A nanobody against thioredoxin from Mycobacteriaceae

The nanobody covers a patch of thioredoxin, a small redox protein, that takes in the active-site loop and its tryptophan, several neighboring loops, and the edges of adjoining helices and a strand. All structures and binding outcomes described here come from computation rather than measurement.

Target sequence: MTTQDITAERFNETIINNEIVLVDFWASWCGPCRAFAPTFAASSEKHPDVVHAKVDTEAEQQLAAAADIRSIPTLMAFKKGKLVFNQAGALPPAALEELVQKVKEFDIDAAMAEQENGQPE

Starting nanobody sequence: QVQLVETGGGLVQAGGSLRLSCAASGNISNIDTMGWFRQAPGKQRELVAAIYSNGGTQYADSVKGRFTISRDNTKGSVYLQMNSLKPEDTAVYYCAALKRESGGYEEYYWGRGTQVTVSS

Modelled complex:
């Protein structure tokens, strides 16, 4: 299983039930989105332990609005249900690979402990 | 900052034609793609037609052969010629643009919409 097209209905369960999830928010009329799709697909083949989800922002308009998507493509990464990366723009293959490695290495438990001691909104 | 203003909407009989125009103003450099979306009552917005800066086009299957999108890159204008109109084409039509930004992404811009009503 390579990339997964996900709907608003399945978005939260996908994020919660998988340790690492990357999300590509895209649309068909977006040139950079189409150019990024092969890079995202190749990453999904290389890292089957990381969920590579695609959200079509024109099909999932309420989800895109809730995620405040105002630019495409936008790439998000979640680890243990928490947003750890959110950036508009396609990544070159080497940069996407680096992102995956950084997410795998990220100590989300330590970061969440720091946030508990900080000043939450 | 890009502003989009639609004109040309109205009431038309089935089988008729209408031409929508959209003018972009403001910082219109690097507009890559312009297009038309429509939203009928109670339905989700859908892409009708898009045109890229290089002249390439994309159409919804429901309008192929009937609608033609065109673009004037120097004016930042996009047009939609709608022929052989049907009642199911009744919708608010929105002009939209994707502006390329540094960093490899495109930012959305939307017009306020123009109503098209096709009576049988």
């Amino acid at each position: 299983m390579t990339t997964q097209d996900i709907t608003a209905e399945r978005f939260n369960e996908t994020i919660i039930n998988n340790e690492i999830v990357l999300v590509d928010f895209w649309a068909s009329w977006c040139g950079p989105c189409r150019a990024f799709a092969p890079t995202f697909a190749a990453s999904s083949e290389k890292h089957p332990d990381v969920v590579h989800a695609k959200v079509d922002t024109e099909a999932e308009q309420q989800l895109a609005a809730a995620a405040d998507i105002r630019s495409i493509p936008t790439l998000m990464a979640f680890k243990k249900g928490k947003l750890v990366f959110n950036q508009a723009g396609a990544l070159p293959p080497a940069a996407l690979e680096e992102l995956v490695q950084k997410v795998k290495e990220f100590d989300i438990d330590a970061a969440m402990a720091e946030q508990e001691n900080g000043q939450p909104e | 900052q890009v502003q989009l203003v639609e004109t040309g909407g109205g009431l038309v009989q089935a089988g008729g034609s209408l031409r929508l125009s959209c003018a972009a103003s403001g910082n219109i450099s690097n507009i890559d793609t312009m297009g038309w979306f429509r939203q009928a009552p109670g339905k989700q917005r859908e892409l009708v037609a898009a045109i890229y800066s290089n002249g390439g086009t994309q159409y919804a299957d429901s309008v192929k052969g009937r609608f033609t999108i065109s673009r004037d890159n120097t004016k930042g204008s996009v047009y939609l010629q709608m022929n052989s109109l049907k009642p199911e084409d009744t919708a608010v039509y929105y002009c939209a643009a994707l502006k390329r930004e540094s960093g490899g992404y495109e930012e959305y811009y939307w017009g306020r919409g123009t109503q098209v009503t096709v009576s049988s």

Residues are numbered sequentially along each chain, not by an antibody numbering scheme. In the starting model, binder residues from all three CDRs and the framework surround target W29. CDR3 forms backbone hydrogen bonds with target R70, I72 and A90, while framework residues Q44 and R45 meet the target around E58, A59 and Q61. Each mutant is made from, and compared with, the best design so far, called the reference.

1. Given the replacement E107S in CDR3, the model expects essentially unaltered binding. Glutamate and serine alike only graze target R70 and S71, which suggests that the negative charge contributes little here. Nearby, binder Y108 loses its hydrogen bond to target T57 at no evident cost. The starting design remains the reference.

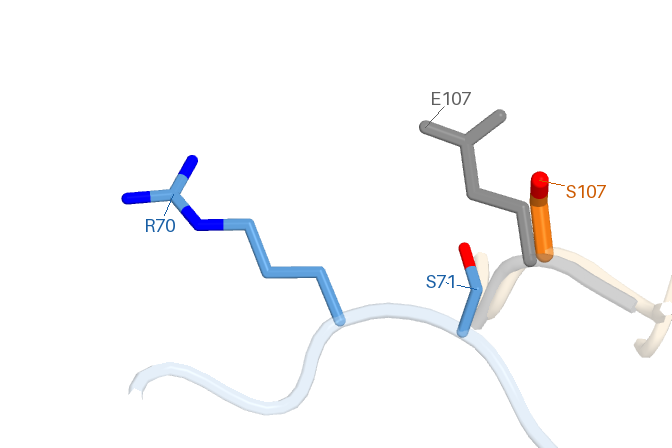
Binder replacement E107S beside target R70 and S71, with the old side chain in gray, the new one in orange and target residues in blue. These views use one predicted model apiece and draw its polar contacts as dashes; only those that persist from model to model count as bonds in the text.

2. For Y105L in CDR3, the likely result is much worse binding. The tyrosine lies against target S71, A88 and G89, whereas the leucine mutant cannot be placed on the target with confidence. A branched side chain may fit poorly where a flat ring rested, although without a reliable structure this is conjecture. The replacement is dropped.

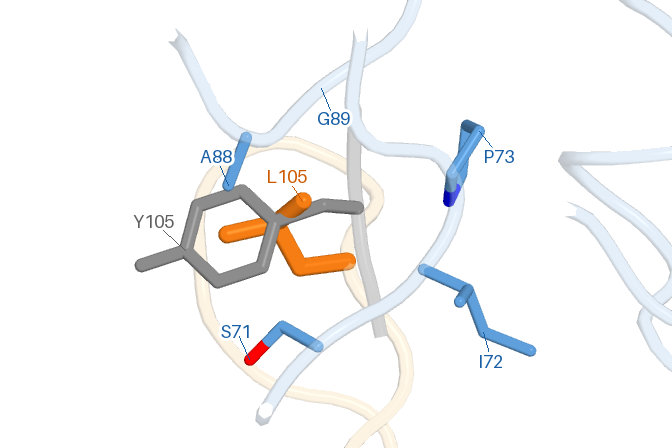
Binder replacement Y105L with target S71, I72, P73, A88 and G89.

3. T33S in CDR1 is predicted to make the binder far stickier toward the target. Threonine simply rests against target W29, while serine keeps that contact and adds a hydrogen bond to the W29 backbone. Binder D32 also gains a hydrogen bond to the backbone of target G31, and binder L98 now reaches target I72. Removing the methyl group plausibly lets CDR1 settle against the active-site loop, where exposed backbone offers polar partners. This mutant becomes the reference.

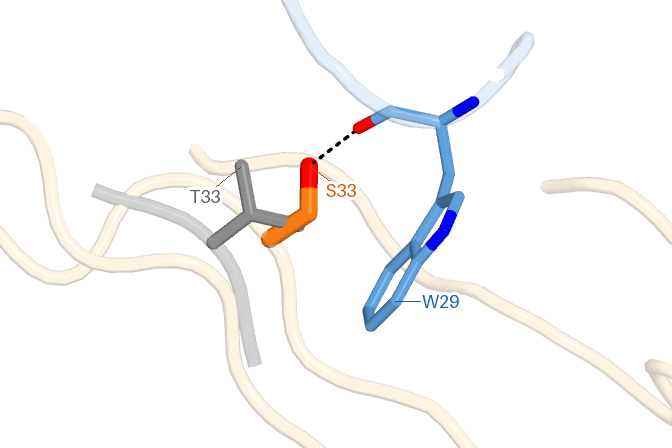
Binder replacement T33S next to target W29.

4. Compared with the reference, the binder carrying Q58L in CDR2 and E106S in CDR3 shows a large loss of predicted affinity. Binder position 58 trades a hydrogen bond to target S28 for nonpolar contact with S28 and W29. Serine at 106 retains the backbone hydrogen bond to target I72 but loses the glutamate's contact with target P32. Binder S33 also stops packing against target W29, and binder Y108 loses its hydrogen bond to target E58. This mutant alone cannot apportion the loss between the replacements, and neither is kept.

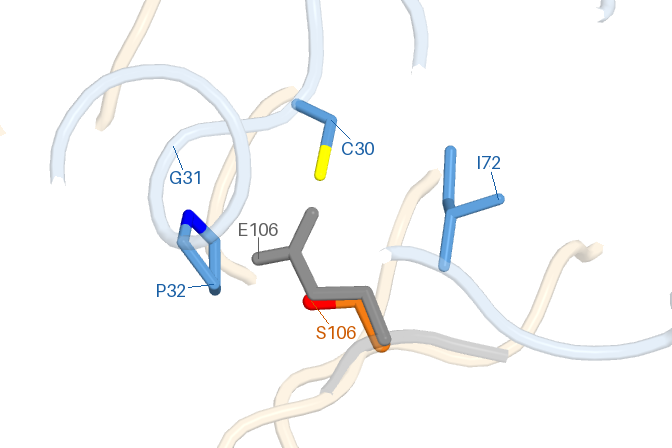
Binder replacement E106S with target C30, G31, P32 and I72.

5. With Y108M in CDR3, modelled binding stays about where it was. The tyrosine contacts target W29 and I72 and hydrogen-bonds to T57 and E58. Methionine, lacking the hydroxyl, instead lies along target I69, R70 and I72, with a backbone hydrogen bond to R70. The contacts of binder D32 with target G31 and binder L98 with target I72 also disappear. The new contacts may offset those lost, implying that an aromatic ring is dispensable here. The reference is unchanged.

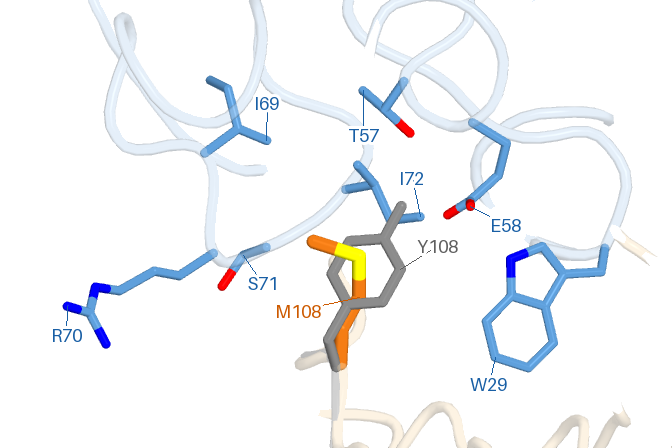
Binder replacement Y108M among target W29, T57, E58, I69, R70, S71 and I72.

6. The computed verdict on E106D in CDR3 is no appreciable change in binding. Aspartate preserves both the contact with target P32 and the backbone hydrogen bond to I72, and also touches C30. The shorter acidic side chain appears to do the same job as glutamate. It offers no clear advantage and is not carried forward.

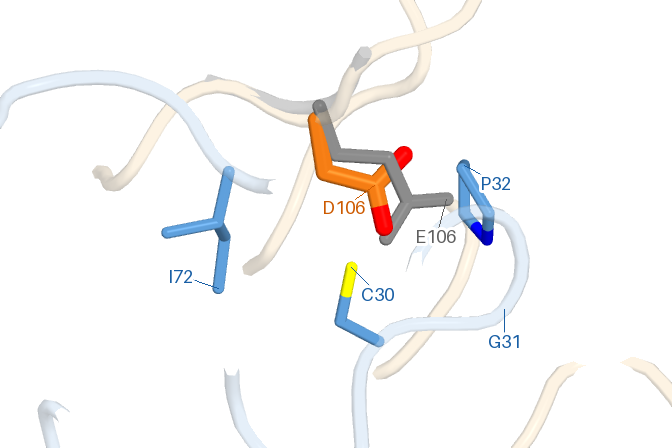
Binder replacement E106D with target C30, G31, P32 and I72.

7. Given L98M in CDR3, the model expects greatly diminished binding. Methionine touches the same target residues as leucine, namely W29, C30 and I72. Binder Q44 gains a hydrogen bond to the backbone of target E58, but the bonds from binder D32 to target G31 and binder Y108 to target E58 are lost. One inference is that this nonpolar site is sensitive to shape, and that a longer, more flexible chain fills it less well. Leucine stays.

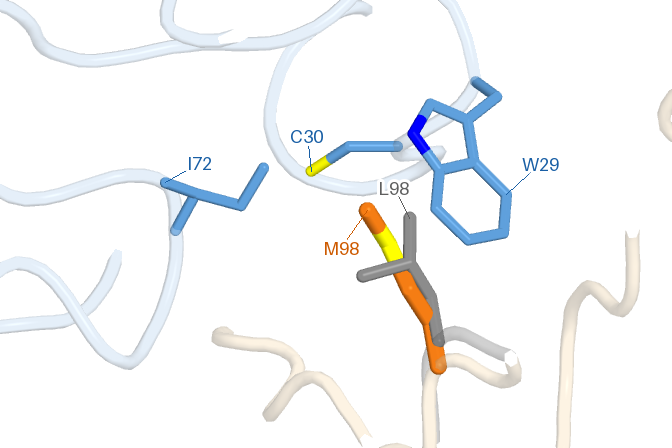
Binder replacement L98M against target W29, C30 and I72.

8. For L98R together with G103M, both in CDR3, the likely outcome is much weaker binding. In the reference, binder L98 sits against target W29, C30 and I72, and binder G103 only brushes target A88 and G89. The mutant yields no dependable model of the complex. Arginine would bring a charge into nonpolar surroundings, and methionine could restrict the loop, but their effects cannot be separated. Both are discarded.

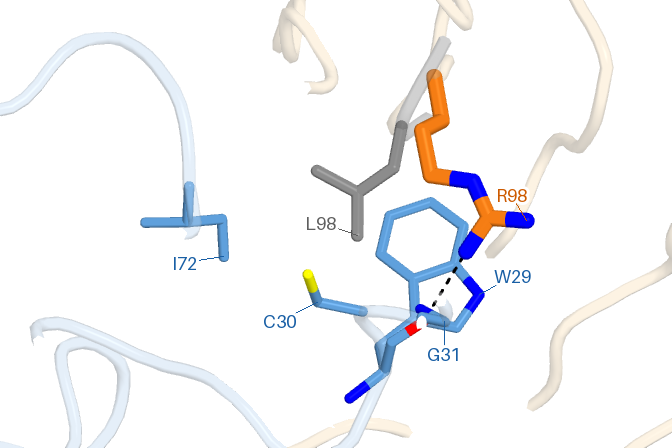
Binder replacement L98R with target W29, C30, G31 and I72.

9. Q58L in CDR2 combined with Y105G in CDR3 renders the binder stickier toward the target in the model. Leucine again exchanges the hydrogen bond to target S28 for packing against S28 and W29. Glycine gives up the tyrosine's packing and only skims target S71, I72, P73, A88 and G89. Binder Y52 now hydrogen-bonds to the backbone of target S28 and contacts G31, while the bonds from binder G104 to target A90 and binder Y108 to target E58 are lost. Neither replacement can be credited alone, but a large side chain at 105 is evidently not required, so lost bulk is an incomplete explanation for mutant 2. The result also points to E106S as the likelier liability in mutant 4. Both replacements enter the reference.

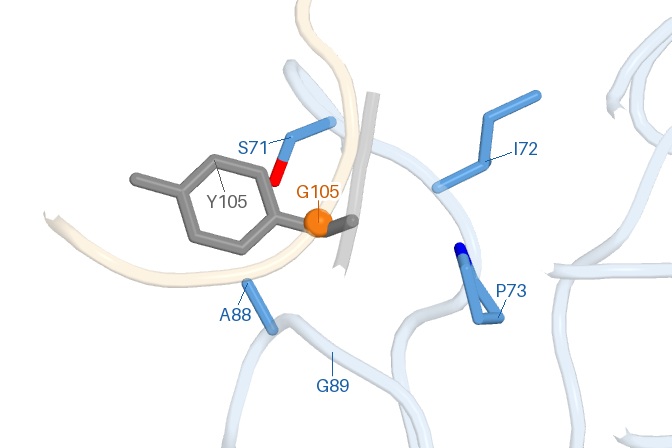
Binder replacement Y105G with target S71, I72, P73, A88 and G89.

10. Relative to this new reference, the binder carrying L98M in CDR3 shows a steep drop in predicted affinity. Methionine still meets target W29, C30 and I72, and no other contacts change, so the contacts do not explain the drop. The same outcome in two backgrounds suggests a preference for leucine's shape rather than a consequence of the hydrogen bonds lost in mutant 7. The replacement is set aside.

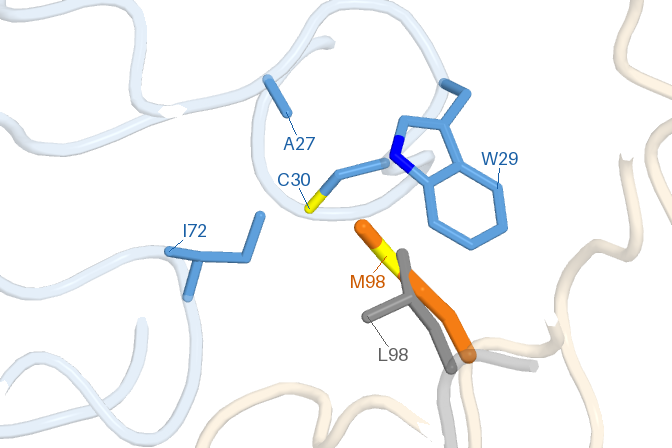
Binder replacement L98M with target A27, W29, C30 and I72.

11. With L98I in CDR3, modelled binding falls sharply. Isoleucine keeps the contacts with target W29 and C30 but no longer reaches I72, against which binder E106 now packs. Isoleucine matches leucine in size and is similarly hydrophobic, but branches closer to the backbone. This supports the inference that the site selects for precise geometry. The reference retains L98.

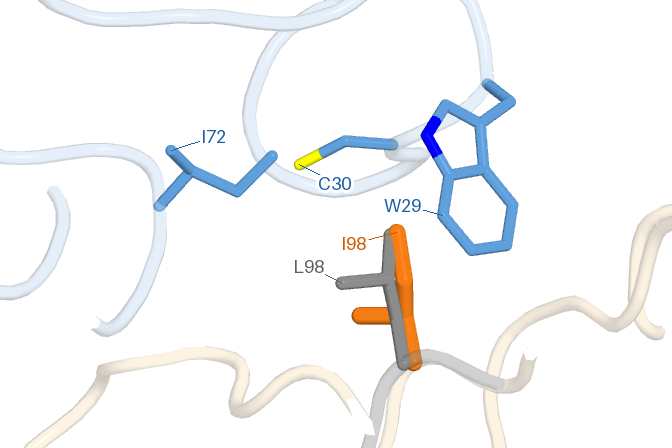
Binder replacement L98I against target W29, C30 and I72.

12. The computed verdict on Y108R in CDR3 is a gain in binding. In the reference, the tyrosine packs against target W29, R70 and I72 and hydrogen-bonds to T57. Arginine gives up that packing, keeps a hydrogen bond to T57 and forms a salt bridge with target E58. Its long, positively charged side chain suits this acidic part of the surface, and the charge pairing probably supplies an advantage that neither tyrosine nor methionine offers. This mutant becomes the reference.

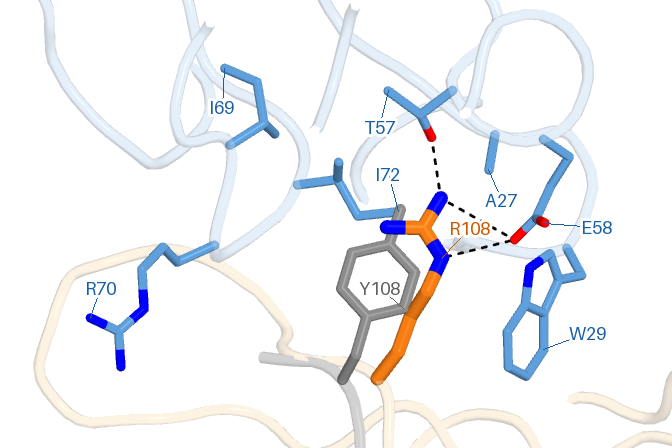
Binder replacement Y108R among target A27, W29, T57, E58, I69, R70 and I72.

13. Given S33T in CDR1 and G104S in CDR3, the model expects diminished binding. Threonine still touches target W29 but lacks serine's hydrogen bond to its backbone. Serine at 104 packs against target A88, where glycine made only glancing contact with G89 and A90. Binder L47 and R108 gain contact with target W29, and binder Y52 shifts its hydrogen bond from the backbone of target S28 to that of W29. Binder Q44 loses its bond to target E58 and its contact with Q61. Mutant 3 makes the return to threonine a plausible cause, although the effect of G104S is not isolated. Neither is retained.

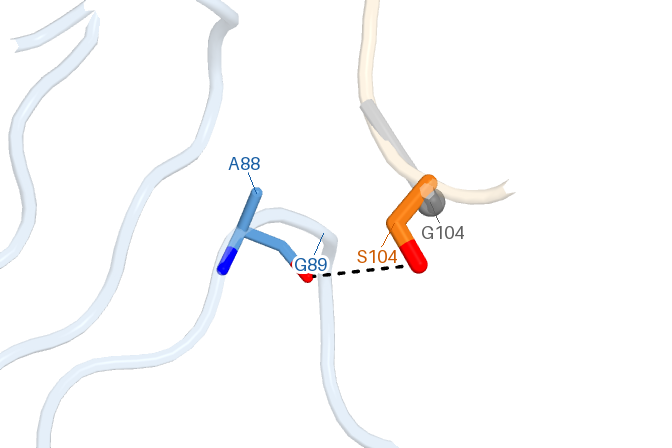
Binder replacement G104S beside target A88 and G89.

14. For A97R in CDR3, the likely result is far poorer binding. Alanine and arginine both make only marginal contact with target W29, so the contacts leave the outcome unexplained. A large, charged side chain might disturb the base of CDR3, between binder A96 and L98, both of which pack against that tryptophan. Alanine is kept.

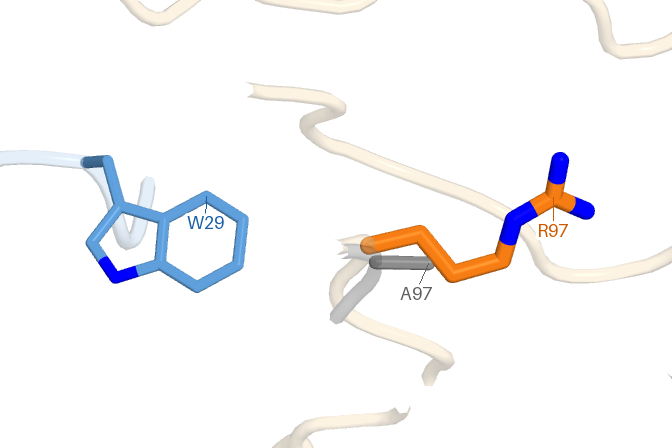
Binder replacement A97R near target W29.

15. G35V in CDR1 is predicted to leave the binder far less sticky toward the target. The glycine lies just at the edge of contact with target W29, and the valine mutant has no reliable binding arrangement. The absence of a side chain here probably leaves room for the tryptophan ring, which valine would crowd. The reference stands.

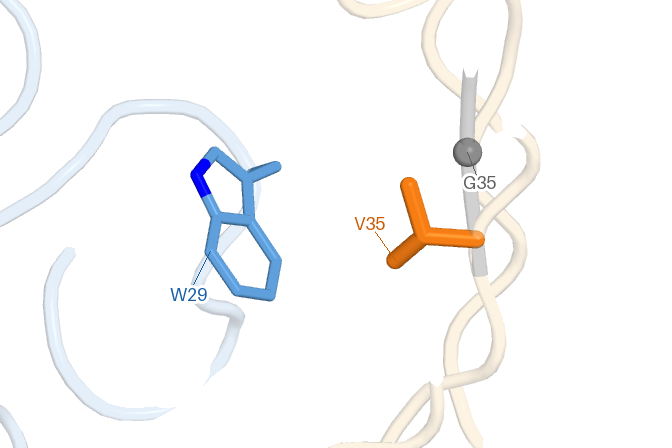
Binder replacement G35V next to target W29.

16. Against the reference, the binder carrying S33R and G35L, both in CDR1, shows a severe loss of predicted affinity. In the reference, binder S33 packs against target W29 and hydrogen-bonds to its backbone, with binder G35 close by. The mutant cannot be positioned with confidence. Both replacements add bulk beside the tryptophan, so crowding is a reasonable inference, though neither can be singled out. Both are dropped.

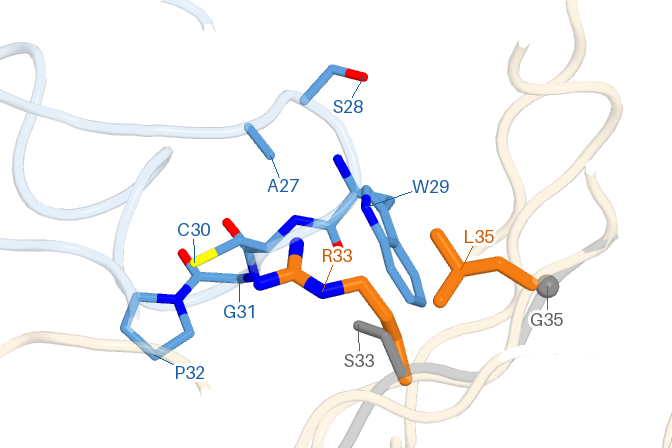
Binder replacements S33R and G35L, superimposed on the reference pose, with target A27, S28, W29, C30, G31 and P32.

The best design overall is mutant 12, which carries T33S, Q58L, Y105G and Y108R. Its interface is modelled with confidence, and its predicted binding is far better than that of the starting design.

Final nanobody sequence: QVQLVETGGGLVQAGGSLRLSCAASGNISNIDSMGWFRQAPGKQRELVAAIYSNGGTLYADSVKGRFTISRDNTKGSVYLQMNSLKPEDTAVYYCAALKRESGGGEERYWGRGTQVTVSS

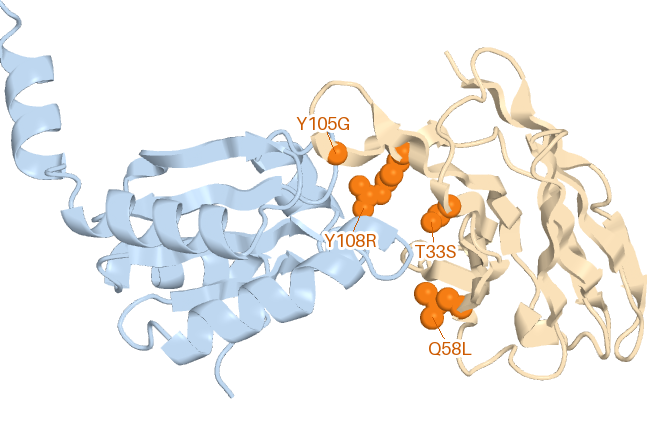
The whole final complex, with the target in pale blue, the binder in pale orange and side chains that differ from the start as orange spheres.

The predictions favor a binder that closely encloses target W29, here with S33, F37, A50, Y52, L58, A96 and L98. They favor a small hydrogen-bonding serine at binder position 33, glycine at 35, alanine at 97, and leucine specifically at 98, where it spans target W29, C30 and I72. Leucine at 58 and glycine at 105 are supported only as a pair.

Around this core, the predictions favor arginine at binder position 108, facing target T57 and E58. Binder Q44 and R45 also engage the E58 region, and binder Y52 hydrogen-bonds to target S28 and R34, although these positions were not varied. At binder position 106, either glutamate or aspartate preserves contact with target P32 and the backbone bond to I72, while position 107 tolerates serine. The changes to avoid, on these predictions, are added bulk at binder positions 33, 35 and 97, even conservative replacements of L98, leucine at 105 and, less certainly, serine at 106.